# Swapping residues in an antibody against a clostridial HPr domain

Target, an HPr domain-containing protein from Clostridia: MTVRKVQFESMDEVNRFLDVTEHFPFAVDLKRGSRTVNGKSILGVASIGLGREMDFCAHVPELAPEITSSLGFCMR

Starting antibody Fv, heavy and light variable domains: VH: QVQLVESGGGVVQPGRSLRLSCAASGFTFSKSRMHWVRQAPGKGLEWVAVILGDGSLKYYADSVKGRFTISRDNSKNTLYLQMNSLRAEDTAVYYCARDRRIREEGTWKMDIWGQGTMVTVSS VL: DIQMTQSPSTLSASVGDRVTITCRASQSIDSSLAWYQQKPGKAPKLLIYKASILQSGVPLRFSGSGSGTEFTLTISSLQPDDFATYYCQQSYSGFTFGQGTKVEIK

Predicted complex (target, then binder):
Amino acid sequence: MTVRKVQFESMDEVNRFLDVTEHFPFAVDLKRGSRTVNGKSILGVASIGLGREMDFCAHVPELAPEITSSLGFCMR
Amino acid sequence: QVQLVESGGGVVQPGRSLRLSCAASGFTFSKSRMHWVRQAPGKGLEWVAVILGDGSLKYYADSVKGRFTISRDNSKNTLYLQMNSLRAEDTAVYYCARDRRIREEGTWKMDIWGQGTMVTVSS
Amino acid sequence: DIQMTQSPSTLSASVGDRVTITCRASQSIDSSLAWYQQKPGKAPKLLIYKASILQSGVPLRFSGSGSGTEFTLTISSLQPDDFATYYCQQSYSGFTFGQGTKVEIK
């Protein structure tokens, strides 16, 4: 599992995140405290909130560089 | 009319290589995620590999990782599976399948399949 | 890896029967499950995706339900065209098929 810190400043950033994650052939979660949501679900991601740092958890040993680059706008 | 046609199957000895092809028509190939799925005679379906539309991400089942390579040529609307170091357990019908995303939940579906090509690995 | 277990492995039924096939995941897959029908010598055909959404052109007698770890495919009134093998498949993490359920004519 690969874990990175992410934060969204707007719904535009949430939509960009989803455009990237919907292509993944592996599971992705967003975690904040005890809360875990599906990182491919607009309802899940939107419910966790804007302006707060959270854990991006990808169910792979490591992320390909092109994935990390595509998500750079929300990495913290 | 949407169509997928596999070719390149045959009988080979263990340790040899084969390359399968899947010719696509009737849809925008470069926008589709593509899969290989296999089925041993009398057995169930086993997923093998996936490649994104632009080729930027490839993912493999553990049983074939390091031996098989999925690739695509979007200018020729063709998907490939390079199979090296073949083993008897690789004997199967190999299907290619088109995968469509459902944006709402990141849901995927393999909605179009080819008719398959038979690969037999025997000593 | 996520294991998918179907039950039963084989069932015998008559035309008009209500048929239920169960698929269990080794961990939660939310609703990331599809059902396929396969007849001998043919490629699989998608029936249901996202656990309960019917693929275009699939008869209304097919329905799916469930979320998390337990899912069902139901055929409300079995027709002659429905004798086939059915597979569930998860797409939550990787892509894993169940072992299949063969529906035979009684």

The site spanned the target's helical residues L18 to H23, the loop from F24 to A27, and neighbors including D29, H59, V60, E66 and I67. Heavy CDR-H3 faced the acidic helix, while heavy CDR-H2 and light CDR-L3 met the loop. Numbering runs sequentially along each chain, with no antibody scheme applied.

All structures and binding outcomes here came from computation, and none was measured. Each mutant was built from and compared with the parent sequence, meaning the best design up to that point.

## The helix around target E22 and H23

The first mutant swapped R to K at heavy position 103, and predicted affinity increased. The arginine had formed salt bridges with target D19 and E22, whereas the lysine kept the positive charge but found no lasting partner. The contacts did not explain the gain. This mutant became the parent sequence.

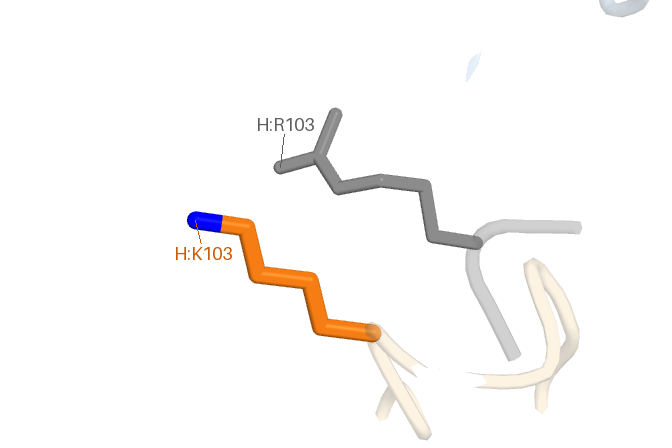
Heavy R to K at position 103, with the old side chain in gray, the new in orange, and no target residue (otherwise blue) near enough to draw. In every panel, a dashed line is a polar contact in that particular model; the text follows the consensus of the predictions, so the two can differ.

With R to T at heavy position 33, the antibody was predicted to bind far more weakly. Heavy R33 had hydrogen-bonded to the backbone of target H23, and the mutant could not be placed reliably on the target. Threonine was probably too short to reach that backbone. The swap was dropped.

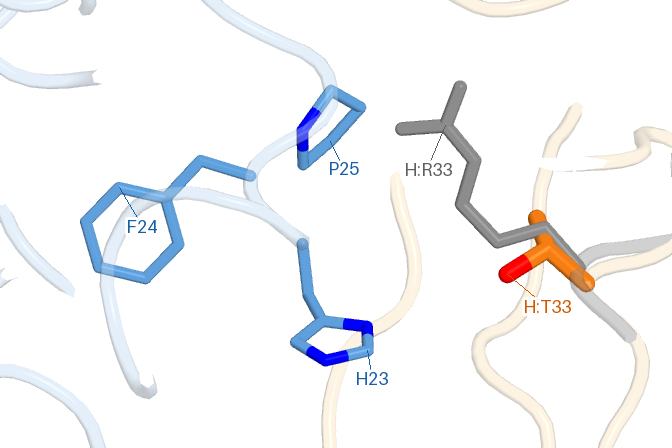
Heavy R to T at position 33, overlaid on the earlier pose beside target H23, F24 and P25.

Combining R to Y at heavy position 33 with Y to F at heavy position 59 was expected to reduce affinity sharply. Heavy Y59 had rested against target P25 and V60, and the mutant had no dependable pose. Losing heavy R33 may have been enough, although removal of the tyrosine hydroxyl was not tested separately. Neither swap was kept.

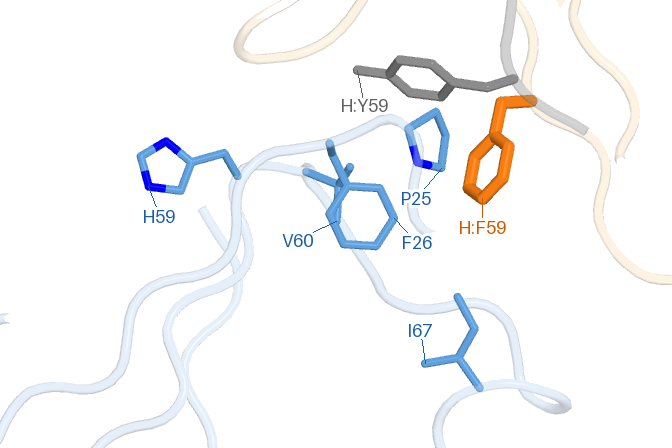
Heavy Y to F at position 59, near target P25, F26, H59, V60 and I67.

## Target P25 and the surrounding antibody loops

Three swaps came together: V to F at heavy position 50, G to Y at light position 94, and F to L at light position 95. Predicted affinity decreased. Heavy F50 still touched target P25, and light Y94 kept the backbone hydrogen bond to it while adding side-chain contact with target P25, F26 and V60. Light L95, however, lost its hold on the proline. The pose shifted, and heavy W108 gave up its hydrogen bond to the target E22 backbone. The parent sequence stayed.

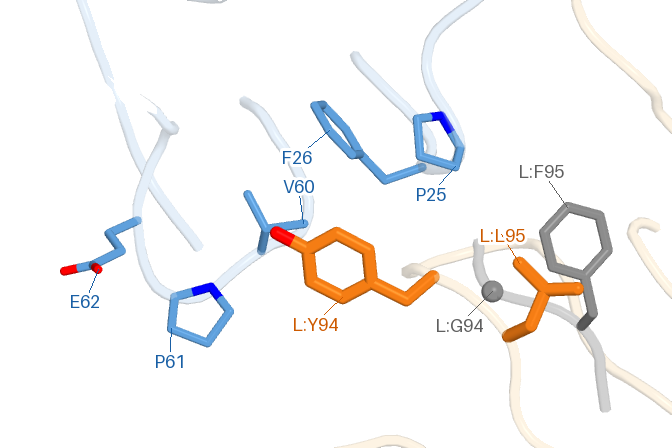
Light G to Y at position 94 and F to L at position 95, near target P25, F26 and V60.

A heavy-chain mutant with V to F at position 50, L to Y at position 52 and L to F at position 57 was predicted to bind much more weakly. The original aliphatic side chains had fitted against target H23, P25 and I67. No trustworthy pose emerged with the aromatic rings, which together may have crowded the surface, and the mutant was discarded.

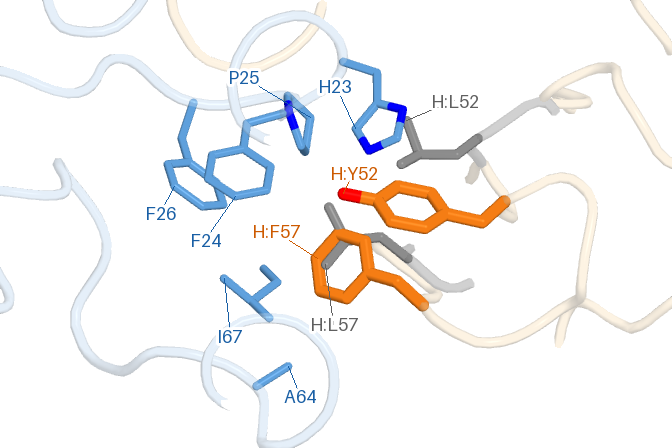
Heavy L to F at position 57 and L to Y at position 52, near target H23, P25, F26 and I67.

Swapping L to F at heavy position 52, Y to L at heavy position 59 and F to G at light position 95 lowered predicted affinity steeply. Heavy L52 had touched target H23, and both original aromatics had lain against target P25. The mutant's placement was uncertain. Removing those rings plausibly left the proline poorly enclosed, but no swap could be singled out, and none was retained.

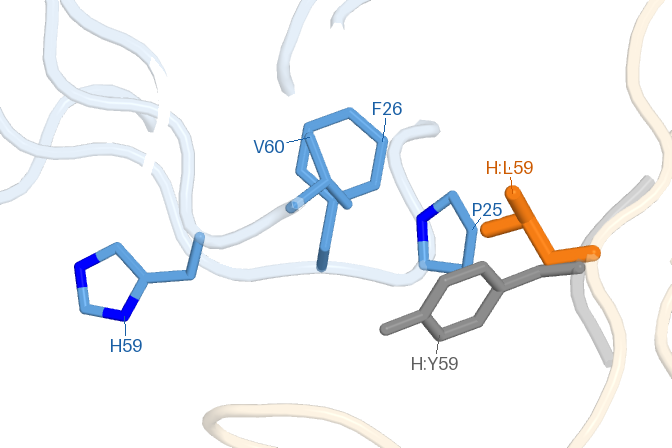
Heavy Y to L at position 59, overlaid on the earlier pose near target P25, F26, H59 and V60.

## Heavy CDR-H3 and its neighbors

E to H at heavy position 105 was expected to reduce affinity. The glutamate had made no persistent contact with the target, yet the mutant lacked a reliable pose. No lost contact accounted for this, and the glutamate stayed.

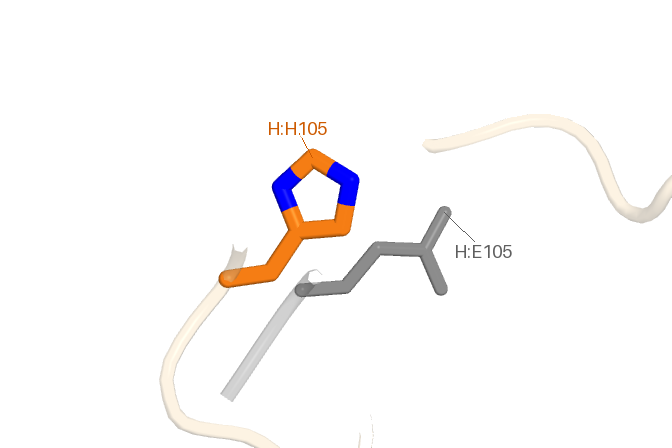
Heavy E to H at position 105, with no target residue near enough to draw.

For heavy V to S at position 50, L to I at position 57 and R to T at position 101, predicted affinity fell a long way. The old residues had supplied nonpolar contact with target P25 and I67 and a salt bridge to target E22. The mutant could not be positioned with confidence, perhaps because both sides of the site were disturbed at once. It was set aside.

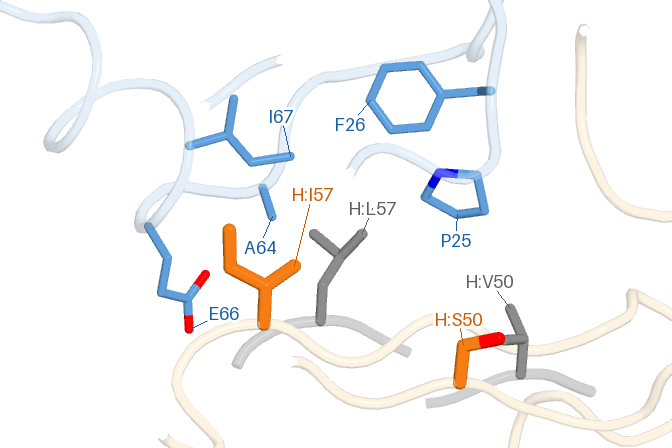
Heavy L to I at position 57 and V to S at position 50, near target P25, F26, E66 and I67.

## Light CDR-L3 along the target loop

S to D at light position 93 was predicted to make binding much tighter. Serine had simply leaned against target A27, while aspartate also hydrogen-bonded to its backbone. Elsewhere, heavy L57 reached target F26, and heavy R101 and K103 formed salt bridges with target D19. A carboxylate is a good partner for an exposed backbone amide, so the new bond may have steadied the whole interface. This became the parent sequence.

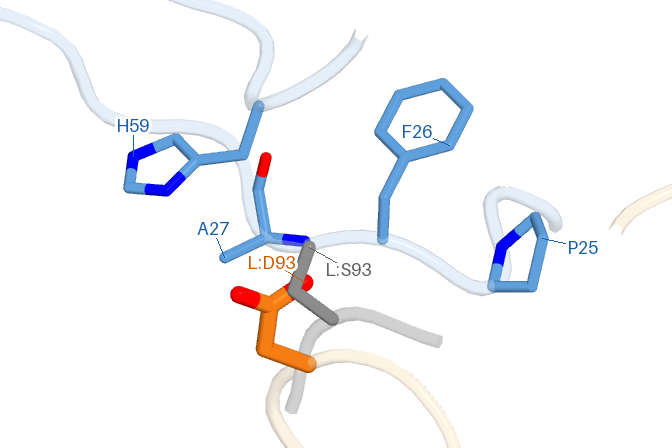
Light S to D at position 93, beside target P25, F26, A27 and H59.

After F to I at light position 95, predicted affinity dropped sharply. Isoleucine failed to maintain the contact with target P25, as leucine had earlier. Heavy L57 also left target F26, and heavy K103 left target D19. A flat aromatic face stacks well against a proline ring, which branched side chains apparently could not imitate here. The phenylalanine stayed.

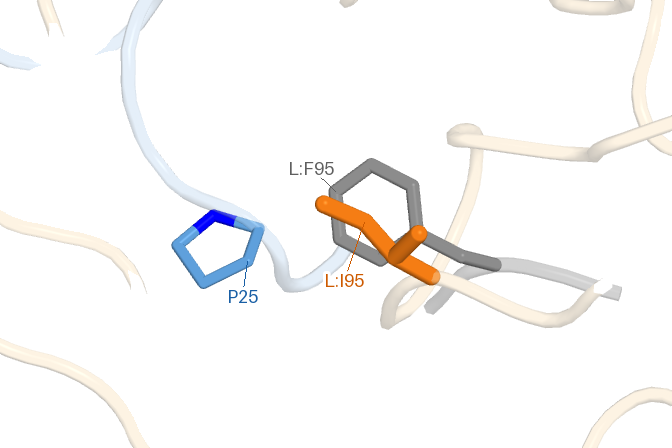
Light F to I at position 95, beside target P25.

D to Q at light position 93 left predicted affinity about the same. Glutamine preserved the hydrogen bond to the target A27 backbone and reached target F26 and H59, while some contacts elsewhere were exchanged or lost. This suggested that the bond mattered more than the negative charge. The parent sequence kept its aspartate.

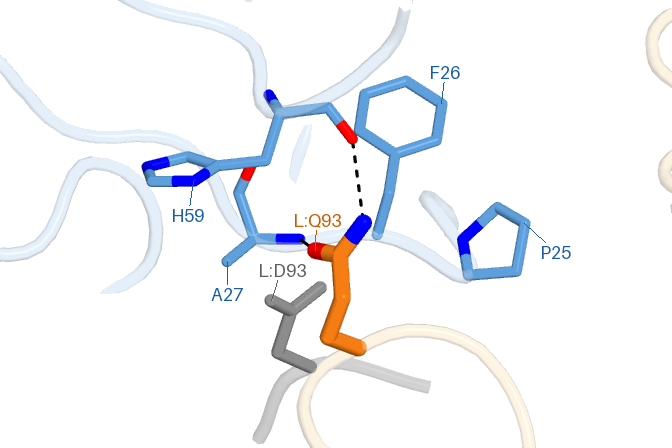
Light D to Q at position 93, beside target P25, F26, A27 and H59.

## Heavy-chain positions at the edges of the site

Pairing G to R at heavy position 106 with W to H at heavy position 108 was expected to enhance affinity. Where glycine had made no steady contact, arginine formed salt bridges with target D19 and E22, hydrogen-bonded to target N15 and lay along target L18. The smaller histidine retained tryptophan's bond to the target E22 backbone and its contact with target H23. Heavy L52 moved from target H23 to P25, and heavy K103 lost its salt bridge. Added positive charge suited this acidic helix, though neither swap was tested alone. Both were carried forward.

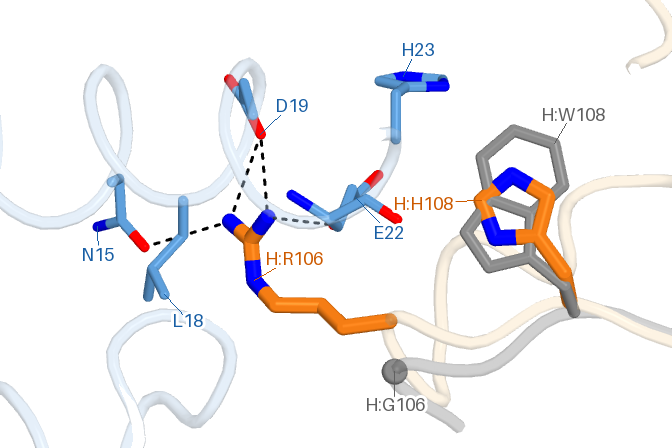
Heavy G to R at position 106 and W to H at position 108, against target N15, L18, D19, E22 and H23.

Predicted affinity decreased with S to R at heavy position 56. Unlike serine, arginine reached target E66, but it touched that residue without forming a salt bridge. Meanwhile heavy L52 lost target P25, and heavy L57 lost both P25 and F26. The new peripheral contact apparently did not make up for these, and the parent sequence was unchanged.

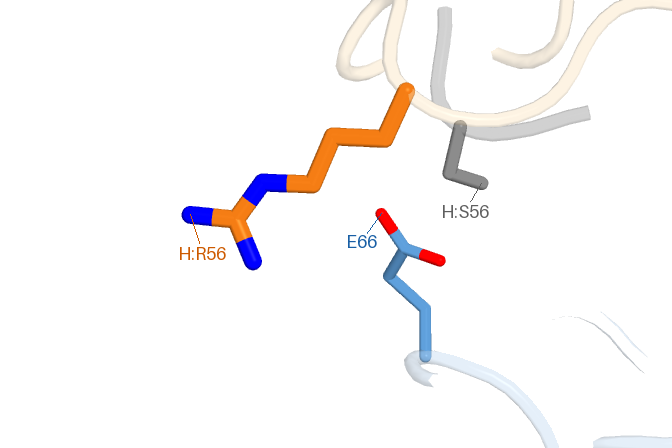
Heavy S to R at position 56, beside target E66.

A mutant with R to S at heavy position 33 and S to Y at light position 91 was predicted to bind far more weakly. Heavy S33 lost the hydrogen bond to the target H23 backbone, while light Y91 only grazed target K40, as serine had. Given the earlier results at heavy position 33, losing the arginine was the likelier cause. Both swaps were dropped.

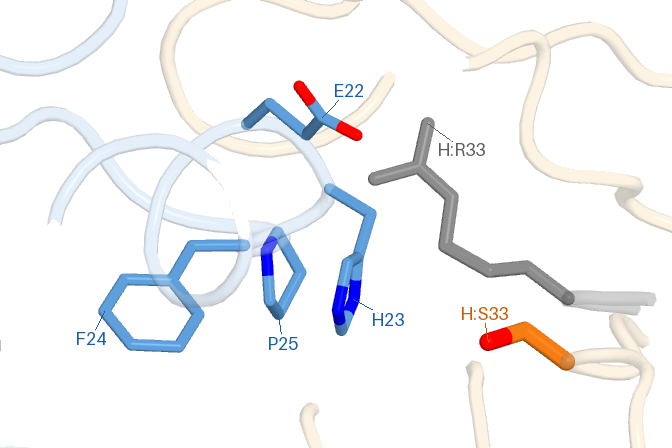
Heavy R to S at position 33, near target E22, H23, F24 and P25.

## Heavy and light chains across the site

S to R at heavy position 56, R to F at heavy position 101 and G to F at light position 94 were together expected to enhance affinity. Heavy R56 again touched target E66, and heavy L57 again left target P25 and F26. This time light F94 covered target P25, F26 and V60 while keeping its backbone hydrogen bond. Heavy F101 gave up arginine's salt bridges but stayed against target E22 and H23, and heavy K103 regained target D19. Since heavy R56 alone had been unfavorable, one or both phenylalanines probably supplied the gain. All three swaps entered the parent sequence.

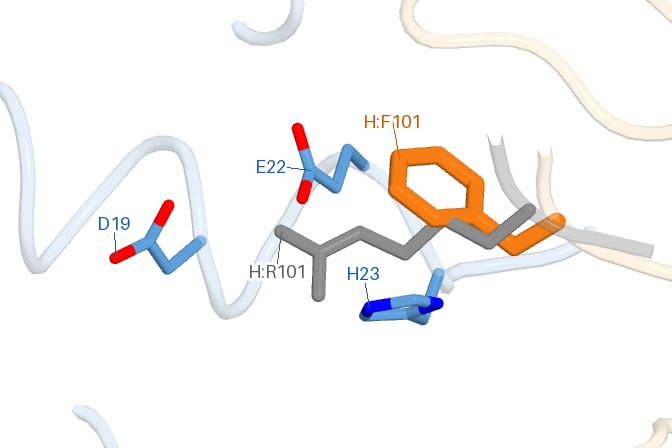
Heavy R to F at position 101, beside target D19, E22 and H23.

With R to E at heavy position 56, D to E at light position 93 and F to L at light position 95, predicted affinity decreased greatly. Heavy E56 put a negative charge beside target E66. Light E93 traded the target A27 backbone for target H59, and light L95 again failed to engage target P25. Any of these could have contributed, and none was kept.

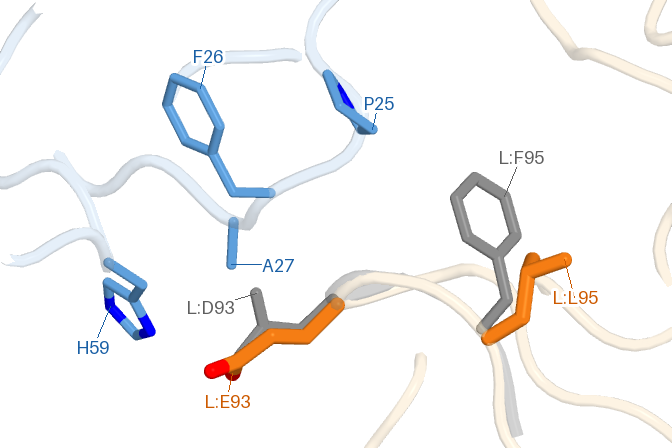
Light D to E at position 93 and F to L at position 95, near target P25, F26, A27 and H59.

Swapping L to V at heavy position 57, F to R at heavy position 101 and F to L at light position 94 was expected to reduce affinity substantially. Heavy V57 kept target I67 but lost E66, and light L94 no longer reached target F26. Heavy R101 restored a salt bridge with target E22 but did not touch H23. Heavy K103 also lost target D19, and light D93 lost its bond to target A27. Thinner coverage may have loosened the fit, and the parent sequence stayed.

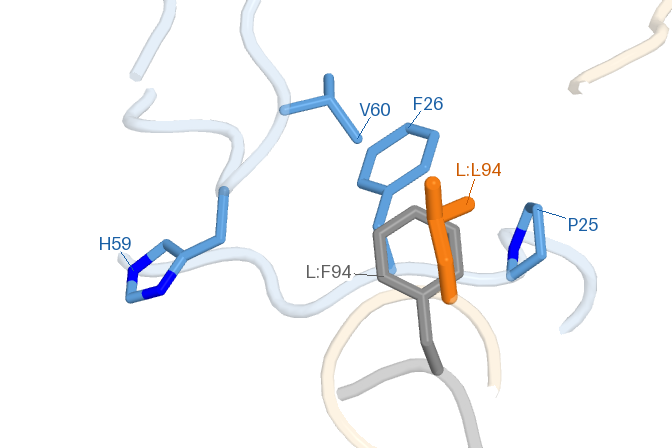
Light F to L at position 94, near target P25, F26, H59 and V60.

Y to I at light position 92 made essentially no difference to predicted affinity. Tyrosine's side-chain contact with target A27 gave way to backbone hydrogen bonds with target A27 and K40, so the ring appeared dispensable. The swap was not adopted.

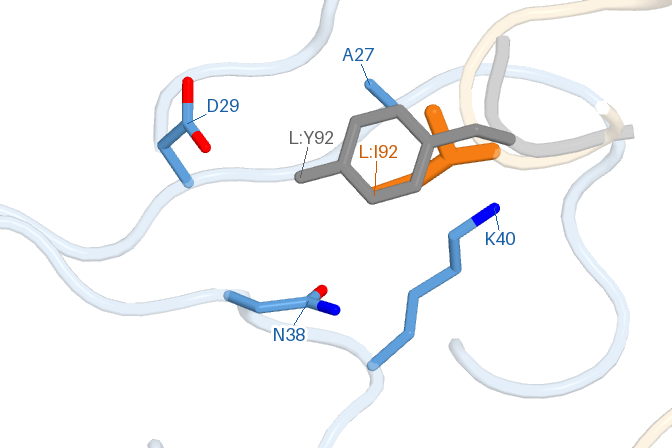
Light Y to I at position 92, near target A27, D29, N38 and K40.

## What the target wants from a binder

The best design carried heavy R56, F101, K103, R106 and H108 with light D93 and F94. It had a confidently modelled interface and was predicted to bind far more tightly than the starting antibody.

Final sequence: VH: QVQLVESGGGVVQPGRSLRLSCAASGFTFSKSRMHWVRQAPGKGLEWVAVILGDGRLKYYADSVKGRFTISRDNSKNTLYLQMNSLRAEDTAVYYCARDRFIKEERTHKMDIWGQGTMVTVSS VL: DIQMTQSPSTLSASVGDRVTITCRASQSIDSSLAWYQQKPGKAPKLLIYKASILQSGVPLRFSGSGSGTEFTLTISSLQPDDFATYYCQQSYDFFTFGQGTKVEIK

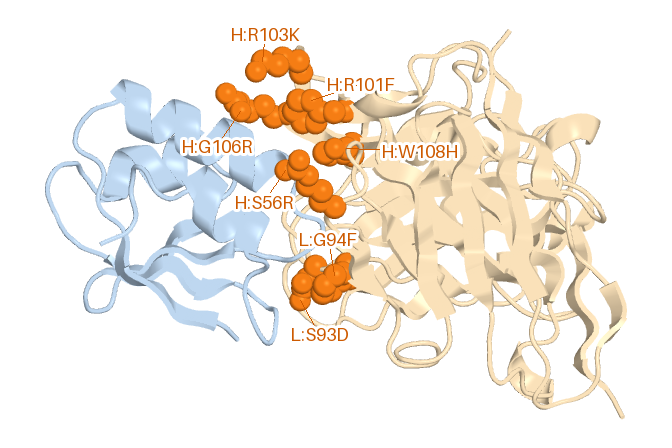
The final complex, with the target in pale blue, the antibody in pale orange and the changed side chains as orange spheres.

The predictions favored enclosing target P25 with nonpolar side chains, above all an aromatic ring at light position 95, alongside heavy V50, L52 and Y59. They also favored hydrogen bonds to the target backbone: heavy R33 to H23, and aspartate or glutamine at light position 93 to A27. Phenylalanines at light position 94 and heavy position 101, and basic heavy residues 103 and 106 facing target D19 and E22, belonged to the best design, though only the lysine was tested alone.

The predictions argued against replacing heavy R33 or E105, putting a smaller side chain at light position 95, or enlarging heavy positions 50, 52 and 57 together. An acidic residue beside target E66 was also suspect. Overall, they favored a snug fit around the proline loop, anchored to the target's backbone, over simply adding salt bridges.